# A minibinder at the sheet edge of a 2',5' RNA ligase family protein

The starting design is a 66-residue minibinder that lays its first strand alongside a strand of its target, a 2',5' RNA ligase family protein from Actinomycetes. All structures and changes in binding described here come from computation, not measurement.

Target sequence: MALAVCLLFDRRSDRAVRSLWDRLESVGVPSLRSHTHGRHLPHVSYAVLRQWDDGAVRAALAGIDDGDPVELDFDGMGVFRRGRVWLAAGVSADFVARQQRVVAAVATAGADLHKHYRPGVWLPHCSLAPRATLSQLPDVAAAVMDVLPLHTRLDRAALINSGTGDVHPLPAMP

Starting design: DDDDMEPYLLLRPPPDGRGTLSMTLEEALSENRIIVVFENKRTGKTIRALLTEVDGRIKMETLERS

Computed backbone of the complex, before any changes:
């Protein structure tokens, strides 16, 4: 169980990501659409916390000024260990700085930051499928690479519990 | 899984090419070993590669370039 500090896509971008989920399902690859609790939202995480206090995290994030919507161009398809498929984002210096402020804020809240979200190590991404097999990767690539680069806009933020799927909207966008 | 976030394969189109990189299955040697061909559709250049999955990780060995 983990808590993610996330950006959520605007309506058009959200539909585009969900369309990719559907394309993966159509070639027999389970996507996040059908994974676990079934309530997954397309998102990009700034931080993932392994241990946290909800009140402290919300209070720390409330101290960050509301930011403008973020435009991300996804221009790669990545595979993490055990076949987790994701879209890789190009990033601006501003986006990197925003992530650093989020990490600093949750650190003041005493949260245990997941090692892959440390500044300088973090790979911004949007997940598509939890577990593609090795032999499925050519079909996955065929489904995904045709739509790249995917131009997206993220205009909301939320805390998402990865175990339950619970979503807590944030009033400001870090 | 913490380990699930270690990247082992990244496919990226050429800088000015949309949809120009393809990946095609040439042969499945086993469930954990496949031969694929990557093609840049703009240039026609190919890389033939062996992908092996060991302990949840994918390793890539280039077999041939054109």
């Amino acid at each position: 169980m983990a808590l993610a500090v996330c950006l959520l896509f605007d309506r058009r971008s959200d539909r585009a990501v969900r369309s990719l989920w559907d394309r993966l399902e159509s070639v027999g690859v389970p996507s996040l659409r059908s994974h676990t609790h079934g309530r997954h939202l397309p998102h990009v995480s700034y931080a993932v916390l392994r241990q946290w206090d909800d009140g402290a995290v919300r209070a720390a994030l409330a101290g960050i000024d509301d930011g403008d919507p973020v435009e991300l161009d996804f221009d790669g398809m990545g595979v993490f260990r055990r076949g987790r498929v994701w879209l890789a984002a190009g990033v601006s210096a501003d986006f990197v700085a925003r992530q650093q402020r989020v990490v600093a804020a949750v650190a003041t809240a005493g949260a245990d930051l997941h090692k892959h979200y440390r500044p300088g190590v973090w790979l911004p991404h949007c997940s598509l499928a939890p577990r593609a097999t090795l032999s499925q990767l050519p079909d996955v690539a065929a489904a995904v690479m045709d739509v790249l680069p995917l131009h997206t806009r993220l205009d909301r933020a939320a805390l998402i519990n990865s175990g339950t799927g619970d979503v807590h909207p944030l009033p400001a966008m870090p | 899984d913490d380990d699930d976030m270690e990247p082992y394969l990244l496919l990226r189109p050429p800088p000015d090419g949309r949809g120009t990189l393809s990946m095609t299955l040439e042969e499945a040697l086993s469930e954990n070993r496949i031969i694929v061909v990557f093609e840049n559709k703009r240039t026609g250049k190919t890389i033939r590669a062996l992908l092996t999955e060991v302990d949840g990780r994918i390793k890539m060995e280039t077999l041939e370039r054109s």

Binder residues Y8, L9 and L11 form backbone hydrogen bonds with the target's V79 and M77. Beside this seam, the binder's L21, M23, L25, I34, L51 and I58 cover a helical patch running from target L134 to M145. The acidic N-terminal loop reaches toward the target's R81 and R82, while binder M5 and P7 rest against target F80. Every mutation is made in the binder, and the starting design is the first running best.

## The helical patch and the rim

Trial 1 makes M23->W, and the binder is predicted to hold the target more loosely. M23, on the second strand, lies against the target's L137, P138 and A141. With tryptophan there, no reliable bound arrangement emerges. A rigid double ring may be too large for a space that flexible methionine fills comfortably.

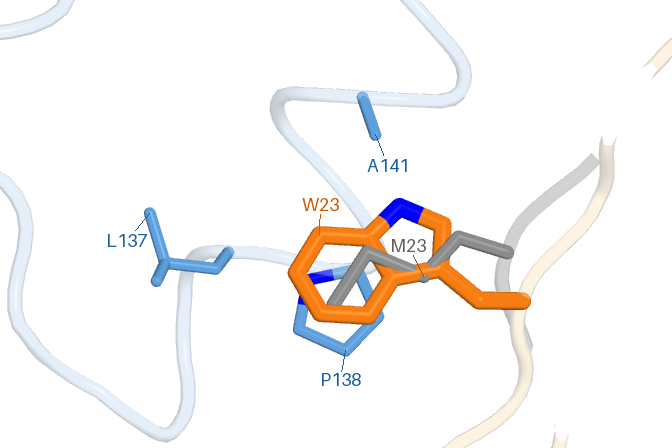
M23->W beside target L137, P138 and A141, with the old side chain gray, the new one orange and the target's residues blue. The close-ups each come from a single predicted structure, whose polar contacts are dashed; the text counts only contacts that most of the models share.

In trial 2, R18->L/E53->F is predicted to leave a poorer binder than the running best. The loop residue R18 touches target P149, and E53, on the fourth strand, only grazes target L134. Both charged side chains become hydrophobic, but the variant's placement is uncertain, so neither mutation can be singled out.

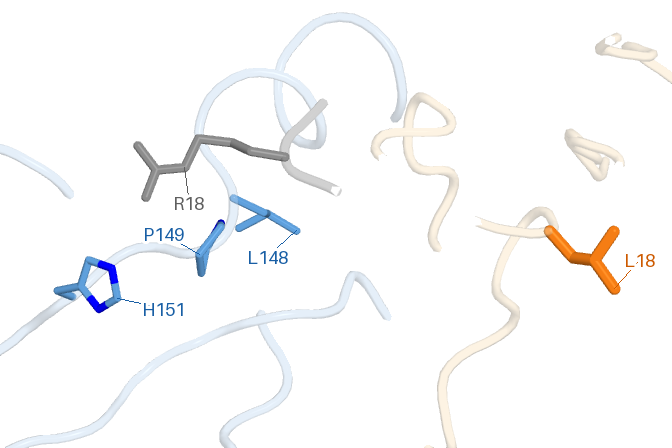
R18->L near target L148, P149 and H151, with the variant laid onto the earlier design's pose.

Trial 3 brings P13->A/M23->F, which is expected to be neutral for binding. P13, in the first strand, sits against target D75, M145 and L148. Alanine keeps only L148 as a packing partner but, unlike proline, has a backbone NH, and it hydrogen-bonds to the backbone of D75. F23 retains methionine's partners. Elsewhere, binder R12 gains a salt bridge to D75, R18 shifts from target P149 to D146 and V147, and L21 leaves target M145. Gains and losses may cancel, and the running best stands.

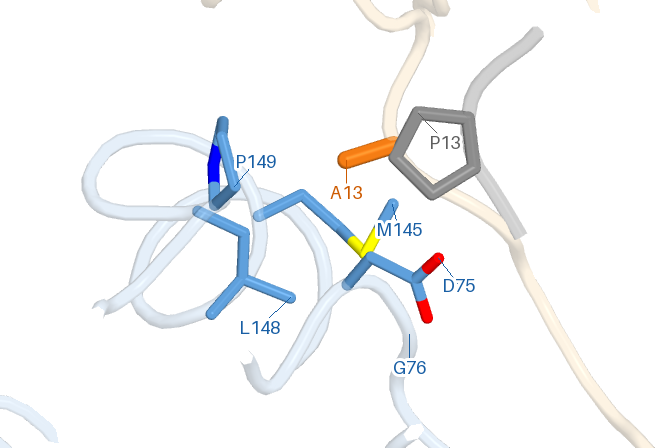
P13->A among target D75, G76, M145, L148 and P149.

With T20->S, in trial 4, the binder is modelled to bind just like the running best. Neither side chain at this loop position makes lasting contact with the target, so the missing methyl group probably matters little.

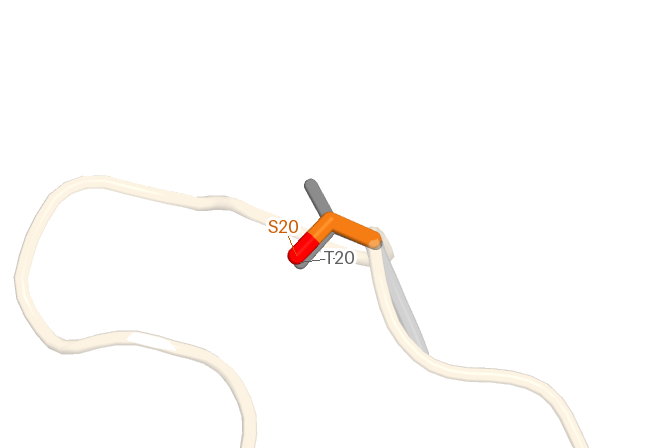
T20->S, with no target residue close enough to be drawn.

## The N-terminal loop

Trial 5, M5->D/M23->L, is predicted to yield a poorer binder. M5 nestles against the target's F80, H116 and Y117, a ring-lined surface better suited to a nonpolar chain than to a short carboxylate. Leucine keeps position 23 hydrophobic but branches where methionine is straight. The variant cannot be placed with confidence, and either change could be responsible.

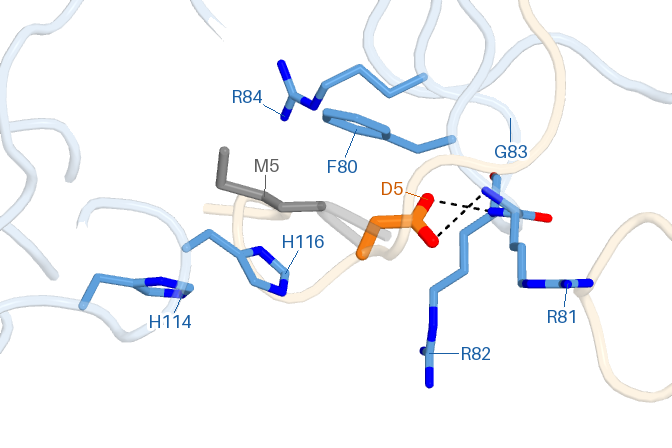
M5->D near target F80, R81, R82, R84 and H116.

As far as binding goes, D1->L in trial 6 is computed to be neutral. D1 forms a salt bridge with target R82, whereas leucine merely brushes target A2, V48 and S162. The binder's D4 also loses its bridge to R82, and its R18 and L21 lose their contacts with target P149 and M145. Exposed salt bridges on a mobile tail often contribute little, which may be the case here.

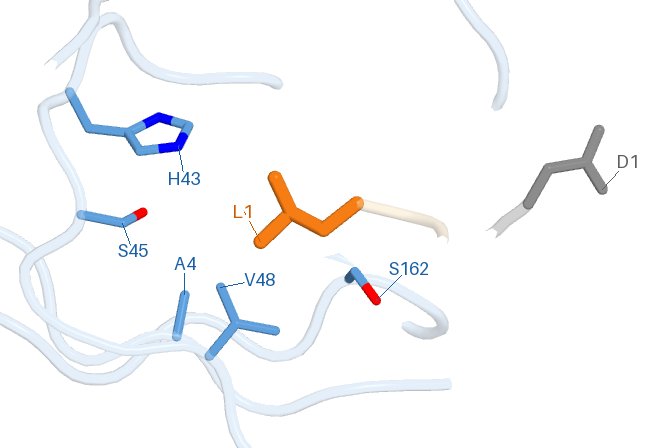
D1->L near target A4, H43, S45, V48 and S162, with the old binder laid onto the new pose.

Trial 7 makes E6->D, and the predicted binding matches the running best. Both residues hydrogen-bond to target R81 from backbone to backbone, an interaction that need not depend on side-chain length. The starting design remains the running best.

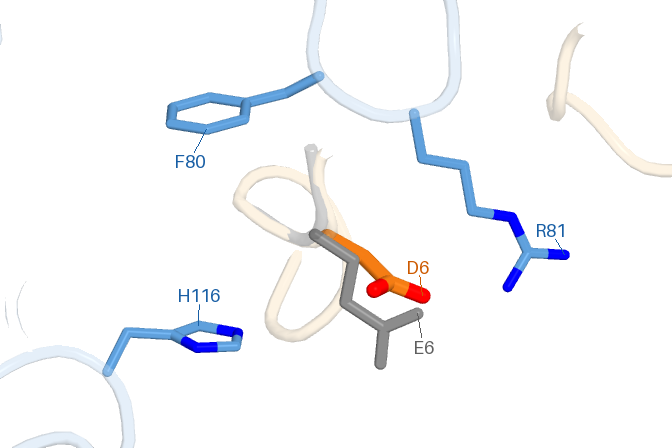
E6->D beside target F80, R81 and H116.

## The paired strand

Against the running best, trial 8's Y8->H/R18->Q is predicted to give a better binder. Histidine preserves tyrosine's backbone bond to target V79 and its contact with F80 and R81, using a smaller ring. Glutamine gives up arginine's contact with target P149 and finds no steady replacement. These contacts do not explain the gain, and the credit cannot be divided. Both mutations are carried forward.

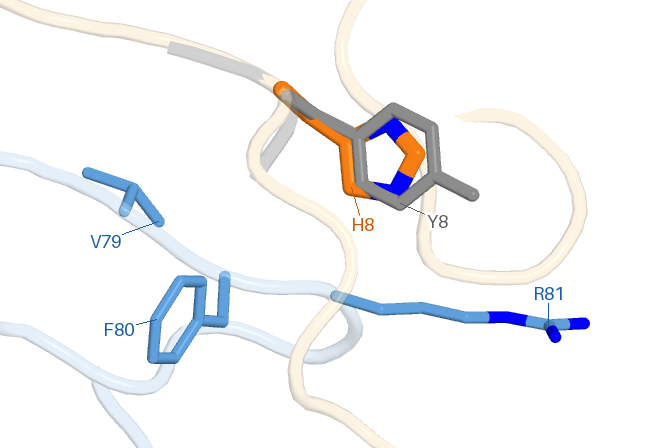
Y8->H beside target V79, F80 and R81.

In trial 9, P13->V is expected to be beneficial. Valine supplies the backbone hydrogen bond to target D75 that proline cannot make. Its side chain stays against D75 and L148 and exchanges M145 for P149, while binder L11 loses side-chain contact with target M77. A β-branched residue suits a strand, and this one plausibly extends the pairing while filling the adjacent space. The variant becomes the running best.

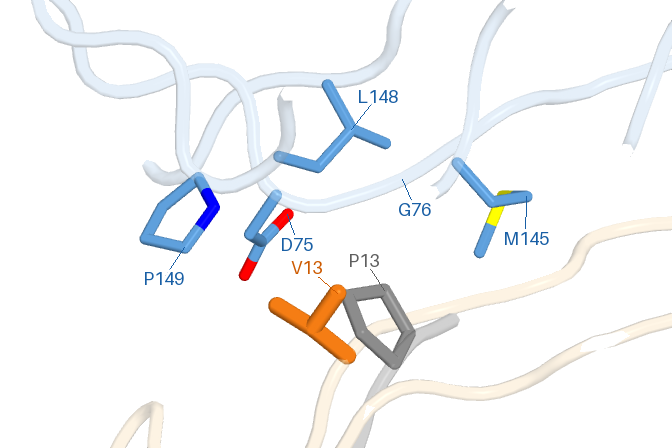
P13->V among target D75, G76, M145, L148 and P149.

Trial 10 makes V13->M, and the modelled binder holds the target more loosely. Methionine retains the backbone bond to target D75 and the contacts with D75 and L148, but not with P149. The hydrogen bond therefore seems to be only part of valine's advantage, with its compact, branched shape supplying the rest. V13 stays.

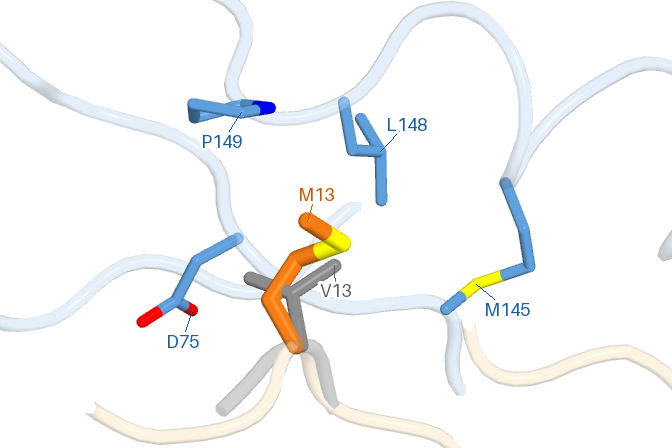
V13->M beside target D75, M145, L148 and P149.

Trial 11, M5->D/H8->D, is predicted to leave a far poorer binder. D5 abandons methionine's contacts with target F80, H116, Y117 and H125 for a salt bridge to R82. D8 keeps the backbone bond to V79 and still touches R81, but loses F80. Binder E6 and I58 gain backbone bonds to R81, and L10 meets target W86. Meanwhile, binder V13 loses P149, and D55 and G56 lose their bonds to R81 and R82. The new polar contacts apparently do not repay the lost packing, though this trial alone cannot separate the mutations.

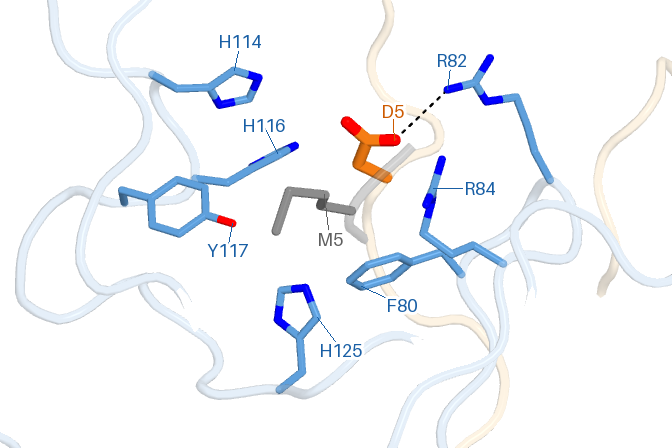
M5->D near target F80, R82, H116, Y117 and H125.

For binding, trial 12's H8->Y/V13->A is computed to be strongly detrimental. The restored tyrosine bonds to the backbone of target V79 and touches R81, but misses F80. Alanine keeps the backbone bond to target D75, yet its methyl group reaches only L148, losing D75 and P149. The backbone bonds survive at both positions, which suggests that side-chain fit accounts for the decline. Each mutation's share is unknown.

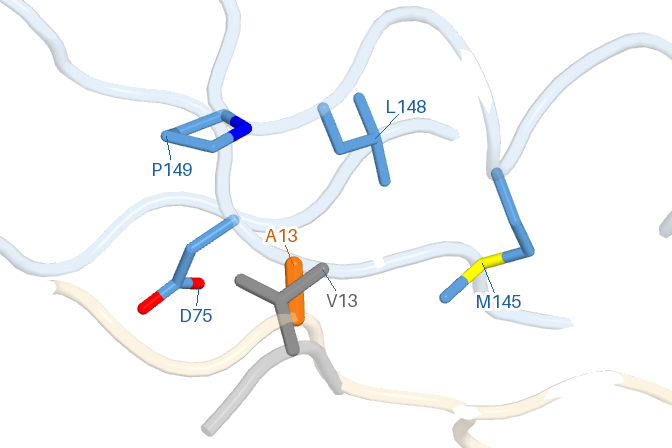
V13->A beside target D75, M145, L148 and P149.

## The surroundings of target L134 and F80

With R33->S/L51->A, in trial 13, the binder is predicted to bind more loosely. Position 33, on the third strand, hardly reaches target L134 as either arginine or serine. L51, on the fourth, presses against L134, and alanine all but loses that contact. Thinner hydrophobic cover is a likely cause, although the two changes are not separated.

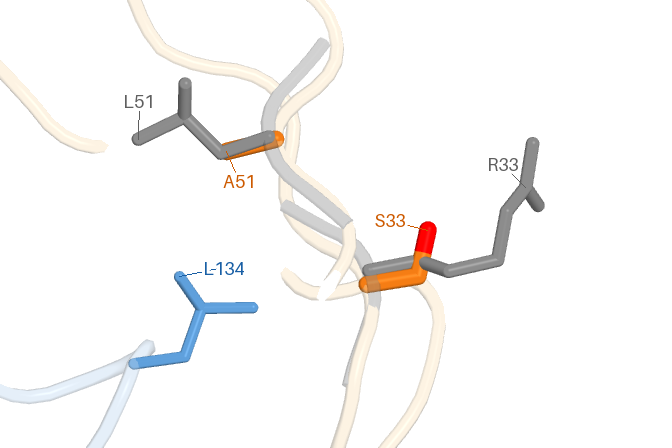
R33->S/L51->A around target L134.

Trial 14's R33->K is expected to leave binding unchanged from the running best. Lysine conserves the positive charge and, like arginine, only skims target L134. R33 is retained.

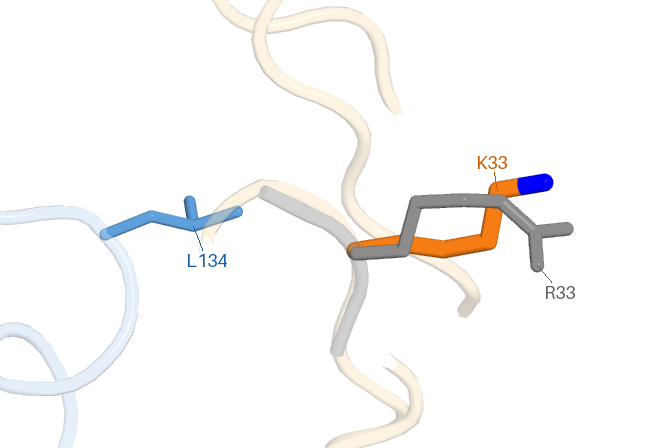
R33->K near target L134.

In trial 15, E6->D/L9->S is predicted to be strongly detrimental. In the running best, E6 lies only lightly against target V79, F80 and R81, while L9 both hydrogen-bonds to the backbone of V79 and leans on its side chain. The variant finds no dependable position on the target. Since E6->D was neutral in the starting design, suspicion falls on serine, which is small, polar and unable to replace leucine's nonpolar bulk in the seam.

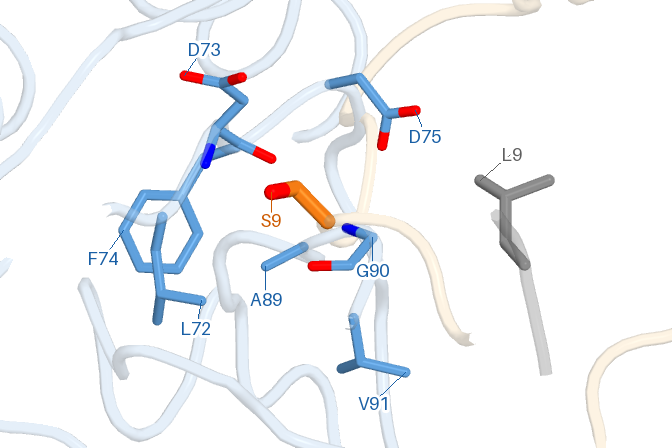
L9->S with target L72, D73, F74, D75, A89, G90 and V91, the variant laid onto the earlier design's pose.

Trial 16 makes H8->D alone, and the binder is predicted to hold the target more tightly. Aspartate keeps the backbone bond to target V79 but gives up histidine's contacts with F80 and R81. Binder L10 now meets target W86, and D55 loses its bond to R81. The shorter side chain may let the strand settle differently, and its charge may suit the nearby arginines, although no salt bridge is seen. This variant becomes the running best. It also differs from trial 11 only in retaining M5, which identifies M5->D as the damaging change there.

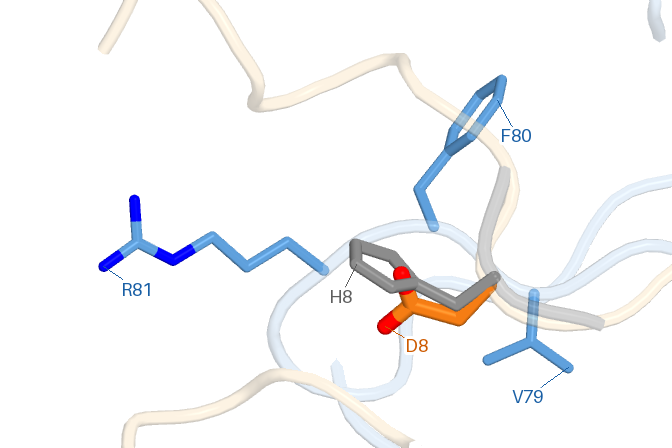
H8->D beside target V79, F80 and R81.

Against the running best, I34->L in trial 17 is modelled to leave binding unchanged. Isoleucine, on the third strand, rests on target L134 and P138, and leucine does the same while also reaching S135. Either isomer seems to provide adequate cover, and I34 stays.

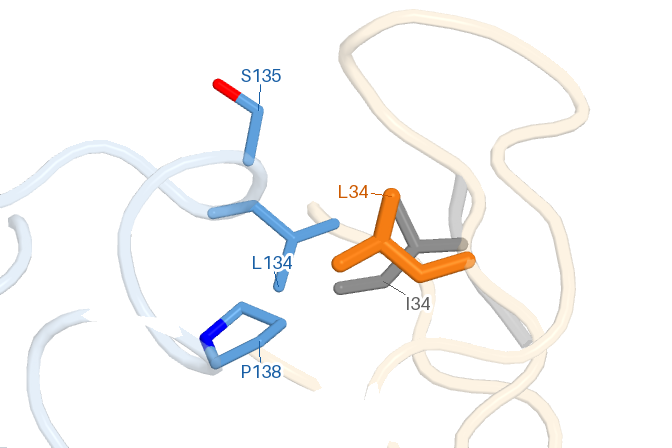
I34->L against target L134, S135 and P138.

Trial 18's M5->Q/E31->P is computed to be neutral for binding. Glutamine stays against target F80 and H116 and loses methionine's packing with Y117 and H125, but hydrogen-bonds to H116 and Y117. Long and uncharged, it may compensate in a way that aspartate cannot. Loop position 31 remains peripheral, with glutamate grazing target L134 and proline grazing L134 and S135. Neither mutation is kept.

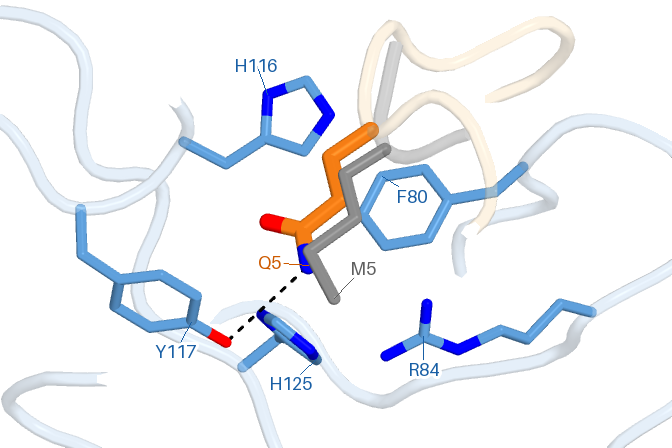
M5->Q among target F80, R84, H116, Y117 and H125.

## The interface as a whole

The best design overall comes from trial 16 and carries Y8->D/P13->V/R18->Q. It is predicted to bind far better than the starting design, with a confidently modelled interface. In this model, binder R12 forms a salt bridge with target D75, and Q18 touches target L148 and hydrogen-bonds to the backbone of D146.

Final design: DDDDMEPDLLLRVPPDGQGTLSMTLEEALSENRIIVVFENKRTGKTIRALLTEVDGRIKMETLERS

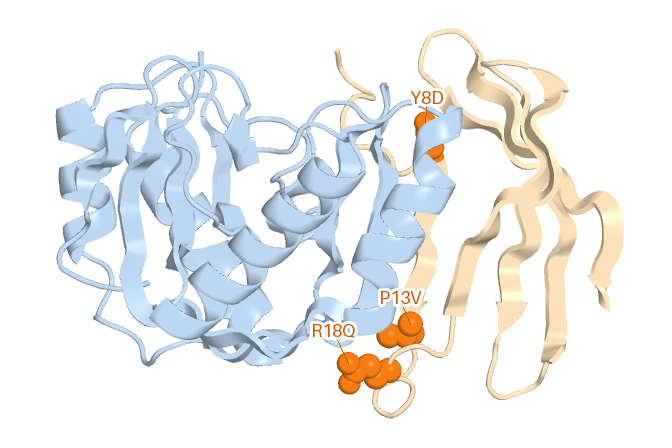
The final complex, with the target pale blue, the binder pale orange and the side chains that differ from the start as orange spheres.

The predictions favor a binder that pairs with the target's strand from D75 to V79, through the backbone at binder positions 8, 9, 11 and 13, and supports that seam with well-fitted side chains. Position 13 does best with valine, which combines a backbone NH with compact packing against target L148 and P149. At position 8, aspartate is preferred to histidine, so a ring is not required. Position 9 appears to need a hydrophobic residue such as leucine.

On one flank, the predictions favor a long, uncharged side chain at position 5 against target F80 and H116, either methionine or possibly glutamine. On the other, they favor moderately sized hydrophobic residues at 23, 34 and 51 over target L134, L137, P138 and A141. Positions 1, 6, 20 and 33 tolerate the single substitutions tried. The changes to avoid are aspartate at 5, tryptophan at 23 and methionine at 13, and, on the weaker evidence of paired mutations, serine at 9 and alanine at 13 or 51.